User: What surface of the target does this minibinder cover? The target is a DUF2190 family protein from a Nitrososphaerales archaeon.

Target sequence: MKLQLVDKWPGGSGIIHDFGGSAIASIFKAASRISKNLFVKLVADGPPPQVQQATSVDYGVIGVALSDAEEGSMVPVAIAGIVKVEAGGTIAAGEAVCSDDSGRAVALPDQEVNEGGTRTYTIYYAKRAGIALQSAVEGDQILILLR

Starting binder: NNYDNLDLSEEEKEIVEEAFIDAIKEIGKEKGLSEEEIEKKVEEQRKSLRNIINDADSYREEVVLGLLVVQEILGVSEEEAREKFQEKLKELQQ

Computed backbone of the complex, before any changes:
């Protein structure tokens, strides 16, 4: 079958994924090797801004790579909406996720914060990359809401 | 028709890649870039376009992401990039 002309294509940076969700994507430059479906972080300004795969210490996850990229190549990154990401461990649907050391999604842990008292609660807003829309085990690709 | 699940053959992927390359060349010419400047942009983007086309989950994703590259490197609107890509895609399949 011949490839069809795309005369009713949605404009702009919207992306339609498997269950009808959408993501907004922008083009970045890979500052190092990046694999598809992993979290990325901003590492330099542009044009275009540069990204690397995120690690577990990163507070600045900006999105998920939508293709593999070599250092110096352009890489499309989903920055908002619903996107597929590789799971680095067990995740329950509805859990907040963050990056592991390889840029995979893992459940964002609760962390106790002591403020001179006996116990506290912590919210890791800076490390949260999204909310899992599906349950997962290590190696699964799952949909997350980027937030 | 549903573009989300289209699995392209290697030949079809080459057609899509070449349609993007031809669109870049034509838009570059229209913007007054020299042939040398156009060829540099093409060479710089060929790997990125190949990765996008090979890695996309659907034909729609390939086209949307490839059009983002064209928009970024040439500074044109989505409409201009899309129209040129559609024109070149049609030409390559005649």
């Amino acid at each position: 079958m011949k490839l069809q002309l795309v005369d009713k294509w949605p404009g702009g940076s919207g992306i339609i994924h498997d269950f009808g969700g959408s993501a907004i994507a922008s083009i970045f430059k890979a500052a190092s090797r990046i694999s598809k479906n992993l979290f990325v972080k901003l590492v330099a300004d542009g044009p275009p801004p540069q990204v690397q795969q995120a690690t577990s210490v990163d507070y600045g996850v900006i999105g998920v790579a939508l293709s593999d990229a070599e250092e110096g190549s352009m890489v499309p990154v989903a920055i908002a909406g619903i996107v597929k990401v590789e799971a680095g461990g067990t995740i329950a649907a509805g859990e907040a996720v963050c990056s592991d050391d390889s840029g995979r999604a893992v459940a964002l842990p609760d962390q106790e914060v002591n403020e001179g008292g006996t116990r506290t609660y912590t919210i890791y807003y800076a490390k949260r990359a999204g909310i899992a829309l599906q349950s997962a085990v290590e190696g699964d690709q799952i949909l997350i809401l980027l937030r | 028709n549903n573009y989300d699940n289209l699995d392209l053959s290697e030949e079809e992927k080459e057609i899509v890649e070449e349609a993007f390359i031809d669109a870049i060349k034509e838009i570059g010419k229209e913007k007054g870039l020299s042939e040398e400047e156009i060829e540099k942009k093409v060479e710089e983007q060929r790997k990125s376009l190949r990765n996008i086309i090979n890695d996309a989950d659907s034909y729609r994703e390939e086209v949307v992401l490839g059009l983002l590259v064209v928009q970024e490197i040439l500074g044109v609107s989505e409409e201009e990039a899309r129209e040129k890509f559609q024109e070149k895609l049609k030409e390559l399949q005649q």

Expert: It covers the target's N-terminal loop around Leu3, Leu5 and Trp9, a nonpolar patch including Ile27, Met74 and Pro76, and a polar area around Lys36 and Asp68. Every structure and outcome here comes from computation, with nothing measured in an assay.

User: What happens with tyrosine in place of Glu61 and arginine in place of Leu68 in the binder?

Expert: The variant ranks far worse, with no reliable binding mode. In the binder's third helix, Glu61 forms a salt bridge with target Lys36, and Leu68 rests on target Ala25 and Ile27. Losing the bridge or forcing a charge onto nonpolar surface could each be responsible.

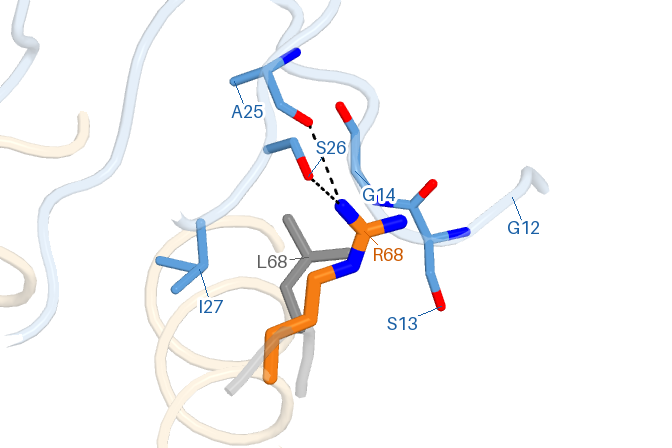
Arginine in place of Leu68 near target Ala25 and Ile27, with the old side chain gray, the new one orange and the target blue. Throughout, dashed lines are the polar contacts of just the one model drawn; the text follows the consensus of the predictions, so the two can differ.

User: And arginine in place of Gln45, with isoleucine in place of Leu68?

Expert: This also ranks far worse and cannot be placed confidently. Gln45 only grazes target Met74. Isoleucine keeps position 68 nonpolar but branches nearer the backbone, so shape may matter, though the arginine could be to blame.

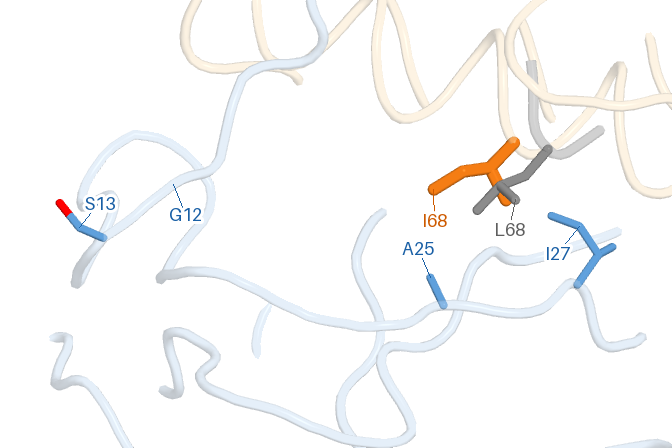
Isoleucine in place of Leu68, near target Ala25 and Ile27.

User: What about isoleucine in place of Leu8 and arginine in place of Lys90?

Expert: These are predicted to be harmless, leaving the rank about level. Either residue at loop position 8 just brushes target Leu3, while Arg90 has less contact with target Leu5 than the lysine does. The starting design remains the parent sequence.

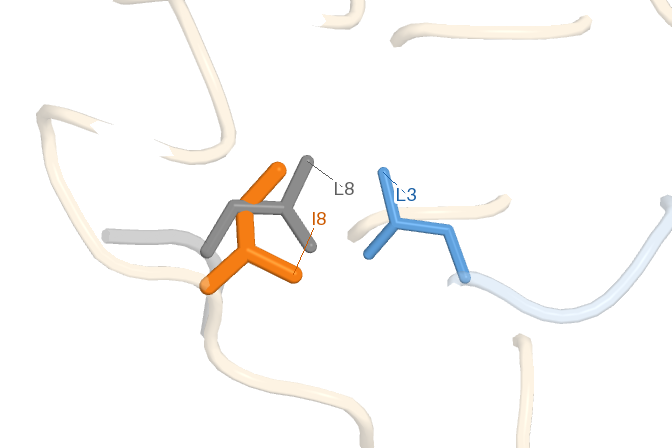
Isoleucine in place of Leu8, beside target Leu3.

User: Asparagine in place of Asp4 and glutamate in place of Asp55?

Expert: The variant ranks worse, and its placement is uncertain. Asp4 has no stable contact, but Asp55, in the second helix, lies against target Ser67 and hydrogen-bonds to target Lys36 and the backbone of Asp68. The longer glutamate may fit poorly there.

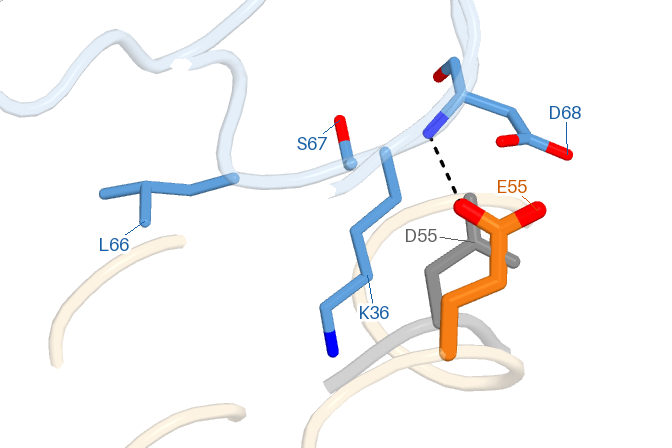
Glutamate in place of Asp55, near target Lys36, Ser67 and Asp68.

User: Suppose glutamate in place of Asp55 comes with glutamate in place of Gln93.

Expert: That is predicted to be very harmful, leaving no dependable pose. Gln93 packs against target Lys2 and Leu3 and bonds to the Leu3 backbone. Glutamate lacks its amide hydrogen-bond donor, which may add to any trouble at position 55.

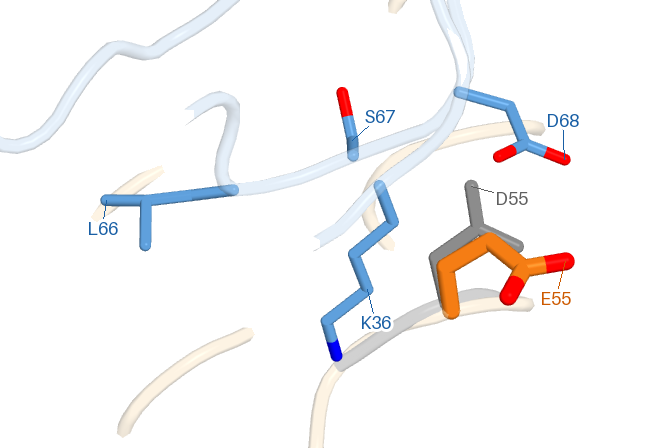
Glutamate in place of Asp55, with target Lys36 and Leu66 to Asp68.

User: How about leucine in place of Val69 and leucine in place of Gln86?

Expert: This ranks better and becomes the parent sequence. Val69 touches target Ile27, whereas the longer leucine reaches target Met74, plausibly a good nonpolar match. Leu86 keeps the glutamine's contact with target Leu5 but not Val6. Either mutation could supply the gain.

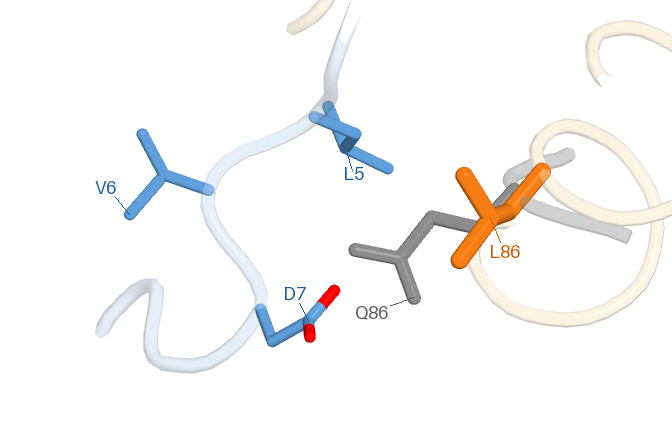
Leucine in place of Gln86, near target Leu5 and Val6.

User: Then valine in place of Leu69, with methionine in place of Lys84?

Expert: The pair ranks worse. Valine gives up target Met74 and hardly reaches Ile27. Binder position 84 has no lasting contact with either side chain, so the shortening at 69 is the likelier cause.

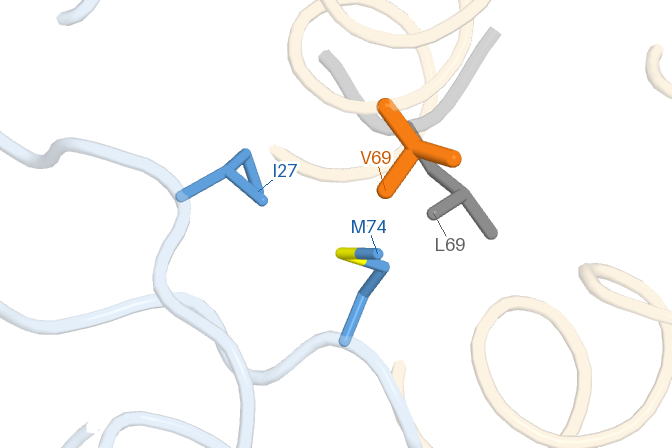
Valine in place of Leu69, near target Ile27 and Met74.

User: Serine in place of Glu61, together with valine in place of Leu69?

Expert: This ranks far worse. Glu61 lies against target Ile15 in this parent, while serine hydrogen-bonds to target Asp18 and touches Phe19. Valine only skims target Ile27 and Met74, and that weaker packing may outweigh the new bond.

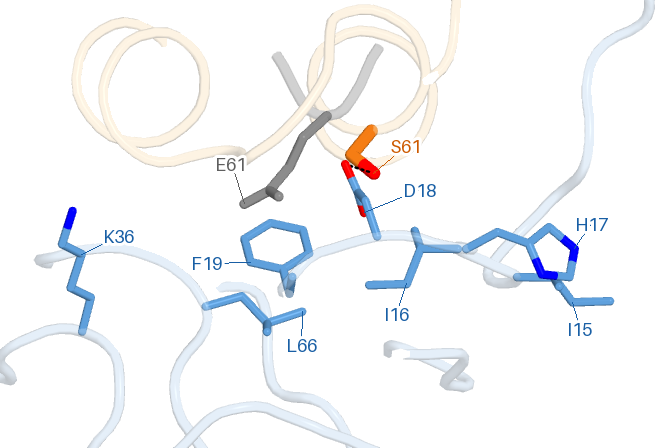
Serine in place of Glu61, near target Ile15, Asp18 and Phe19.

User: And threonine in place of Ser58, with serine in place of Glu61?

Expert: The rank is essentially unchanged, so the parent sequence stays. Ser61 again bonds to target Asp18, and position 58 moves from grazing target Ile16 to grazing His17 and Asp18. The binder shifts, and its gains and losses elsewhere may cancel.

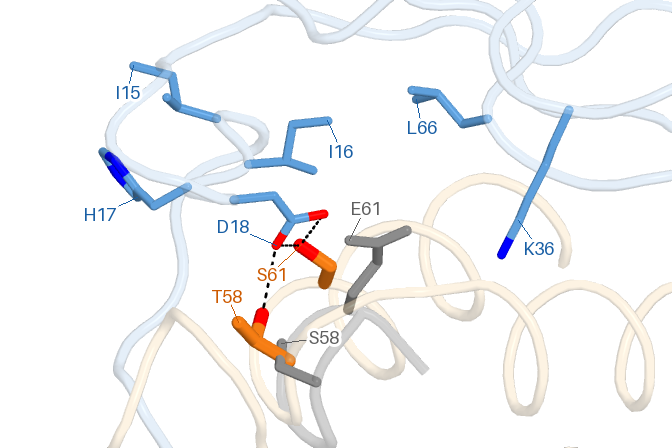
Threonine in place of Ser58 and serine in place of Glu61, near target Ile16, His17 and Asp18.

User: What about serine in place of Glu61 and glutamine in place of Leu86?

Expert: These are predicted to be helpful, and both carry forward. Ser61 trades target Ile15 for Ile16, and both it and binder Ser58 hydrogen-bond to target Asp18. A small hydroxyl plausibly suits that acidic neighbor. Gln86 still touches target Leu5, and its return leaves Leu69 as the likelier source of the earlier gain.

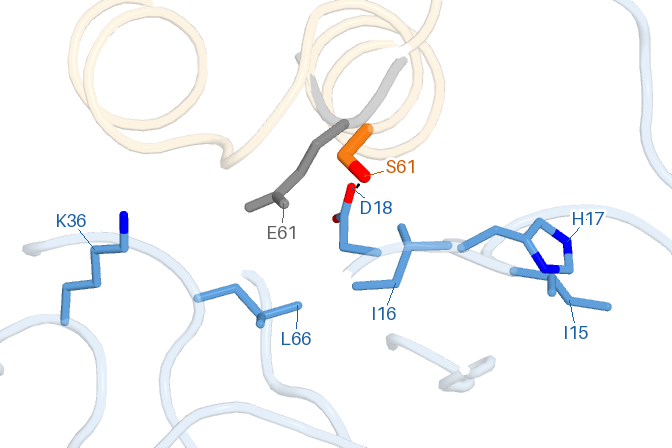
Serine in place of Glu61, near target Ile16 and Asp18.

User: Tryptophan in place of Asp55 and leucine in place of Glu78?

Expert: The variant ranks far worse, with no trustworthy pose. A bulky ring may not fit the aspartate's polar niche by target Lys36 and Ser67. Glu78's contact with target Ser13 is also at stake.

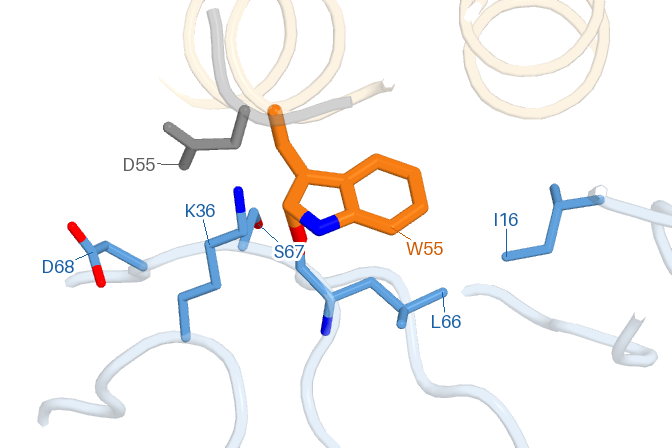
Tryptophan in place of Asp55, near target Lys36, Ser67 and Asp68.

User: Valine in place of Leu69 and valine in place of Ile73?

Expert: Together they are predicted to be harmful. Leu69 spans target Ile27 and Met74 here, while valine manages only a light touch on Ile27. Position 73 makes no steady contact either way, which again points to position 69.

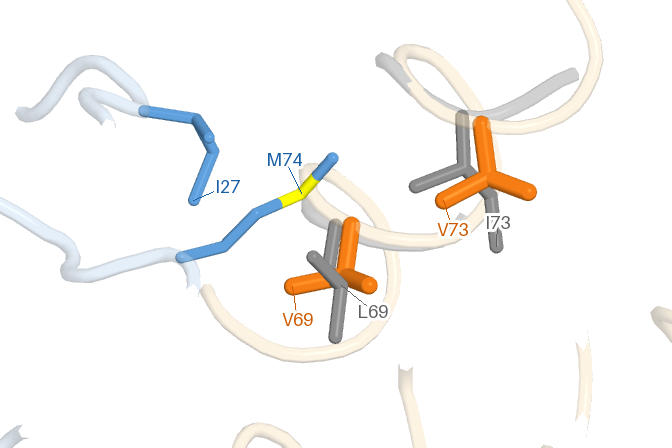
Valine in place of both Leu69 and Ile73, with target Ile27 and Met74.

User: And valine in place of Asp7, with valine in place of Ile73?

Expert: This ranks better and is the new parent sequence. Asp7 has no stable partner, but valine settles against target Phe19, and binder Asn5 gains a bond to that residue's backbone. Val73 stays out of contact, so nonpolar packing on the ring is the likelier explanation, though it is not isolated.

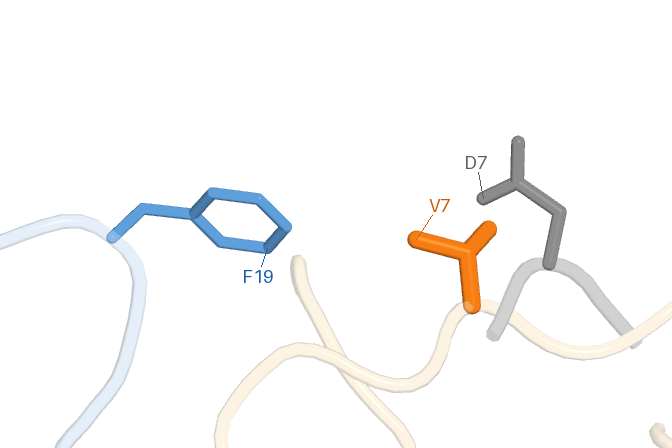
Valine in place of Asp7, beside target Phe19.

User: Valine in place of Ile52 and aspartate in place of Arg60?

Expert: The variant ranks far worse. Position 52 keeps its contact with target Pro76. Arg60 lies against target Trp9 and His17 and bonds to the Pro10 backbone. Aspartate finds other hydrogen bonds but brings negative charge close to target Asp18, which probably costs more.

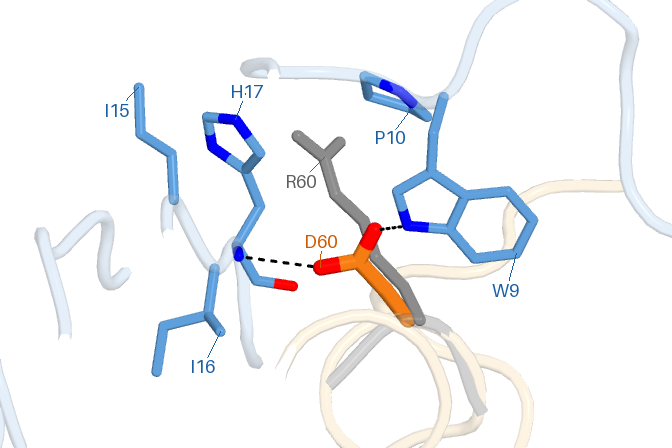
Aspartate in place of Arg60, near target Trp9, Pro10 and His17.

User: Isoleucine in place of Gln45 and tyrosine in place of Asp55?

Expert: These are predicted to be strongly harmful. Ile45 loses a faint contact with target Met74. Tyr55 removes a like-charge pairing and bonds to target Asp68, but no longer to its backbone. Binder Asn5 and Val7 also let go of target Phe19, so the ring may disturb the wider fit.

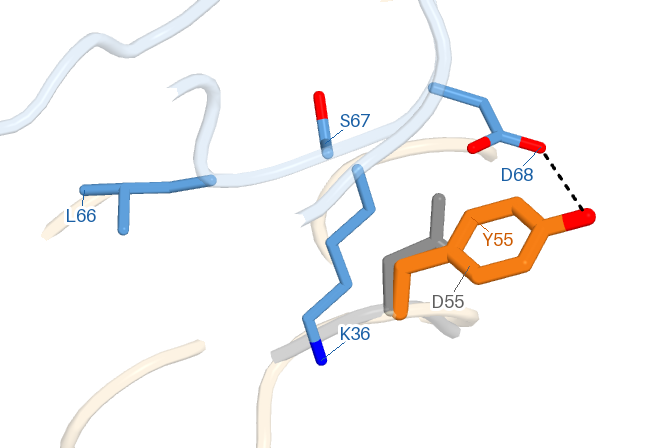
Tyrosine in place of Asp55, near target Lys36 and Asp68.

User: Glutamate in place of Ser61 and valine in place of Leu69?

Expert: Restoring these starting residues ranks far worse. Glutamate regains the salt bridge to target Lys36 but gives up Ile16 and Asp18, valine loses target Met74, and several contacts with target Phe19 vanish. The bridge apparently cannot compensate.

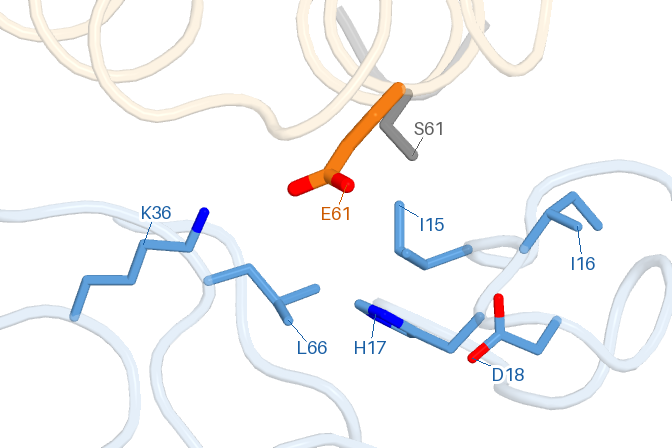
Glutamate in place of Ser61, near target Ile16, Asp18 and Lys36.

User: Tyrosine in place of Ile52 and lysine in place of Glu72?

Expert: This ranks far worse, and no convincing pose emerges. Ile52 sits on target Pro76, and Glu72 on target Ile27 and Pro48. Either the added bulk or the reversed charge could disrupt that packing.

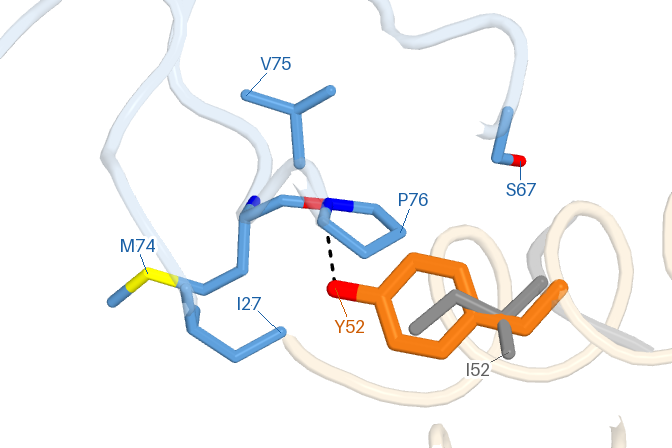
Tyrosine in place of Ile52, near target Met74 and Pro76.

User: Aspartate in place of Glu12 and alanine in place of Glu78?

Expert: The pair is predicted to be harmless, ranking about the same, and is not kept. Asp12, in the first helix, still touches target Leu3, and position 78 exchanges target Ser13 for Gly12. Both sites seem to tolerate shorter side chains.

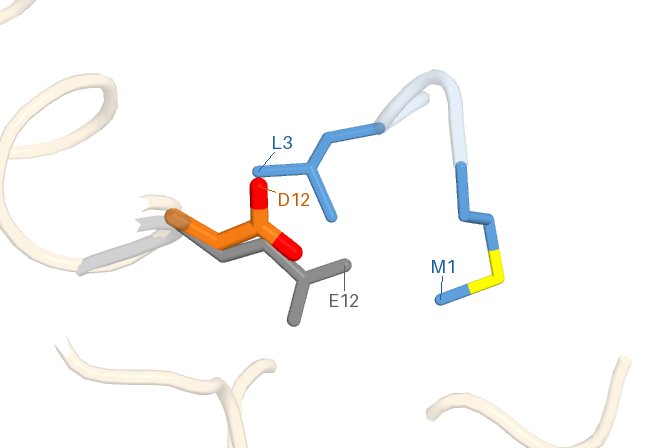
Aspartate in place of Glu12, near target Met1 and Leu3.

User: Which design comes out best, and what does this target want?

Expert: The best carries Val7, Ser61, Leu69 and Val73. It ranks far better than the start, with a confidently predicted interface.

Final binder: NNYDNLVLSEEEKEIVEEAFIDAIKEIGKEKGLSEEEIEKKVEEQRKSLRNIINDADSYRSEVVLGLLLVQEVLGVSEEEAREKFQEKLKELQQ

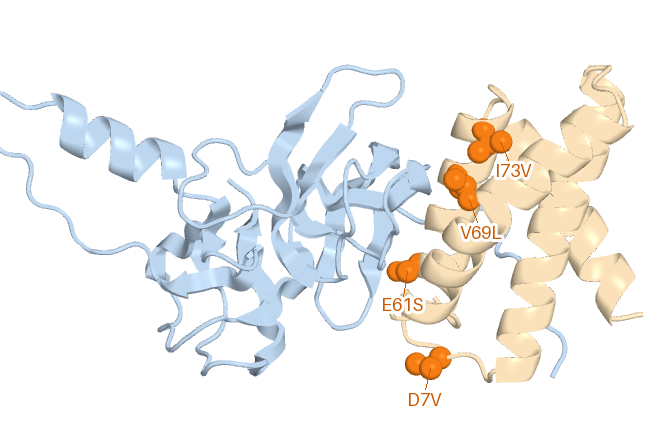
The final complex, with the target pale blue, the binder pale orange and changed side chains as orange spheres.

The predictions favor a nonpolar face on the binder's third helix: Val63, Val64, Leu65 and Leu68, plus a leucine at 69 long enough to reach target Met74. Around it, they favor serine at 61 for target Asp18, valine at 7 for target Phe19, and keeping Arg60 on target Trp9, Ile52 on target Pro76 and Gln93 by target Leu3. Binder Asp55 is best retained, despite its like charge with target Asp68.

They disfavor valine at 69, longer or aromatic residues at 55, negative charge at 60, and arginine or isoleucine at 68. Because mutations come in pairs, these preferences are inferences, best supported by the repeated results at 55 and 69.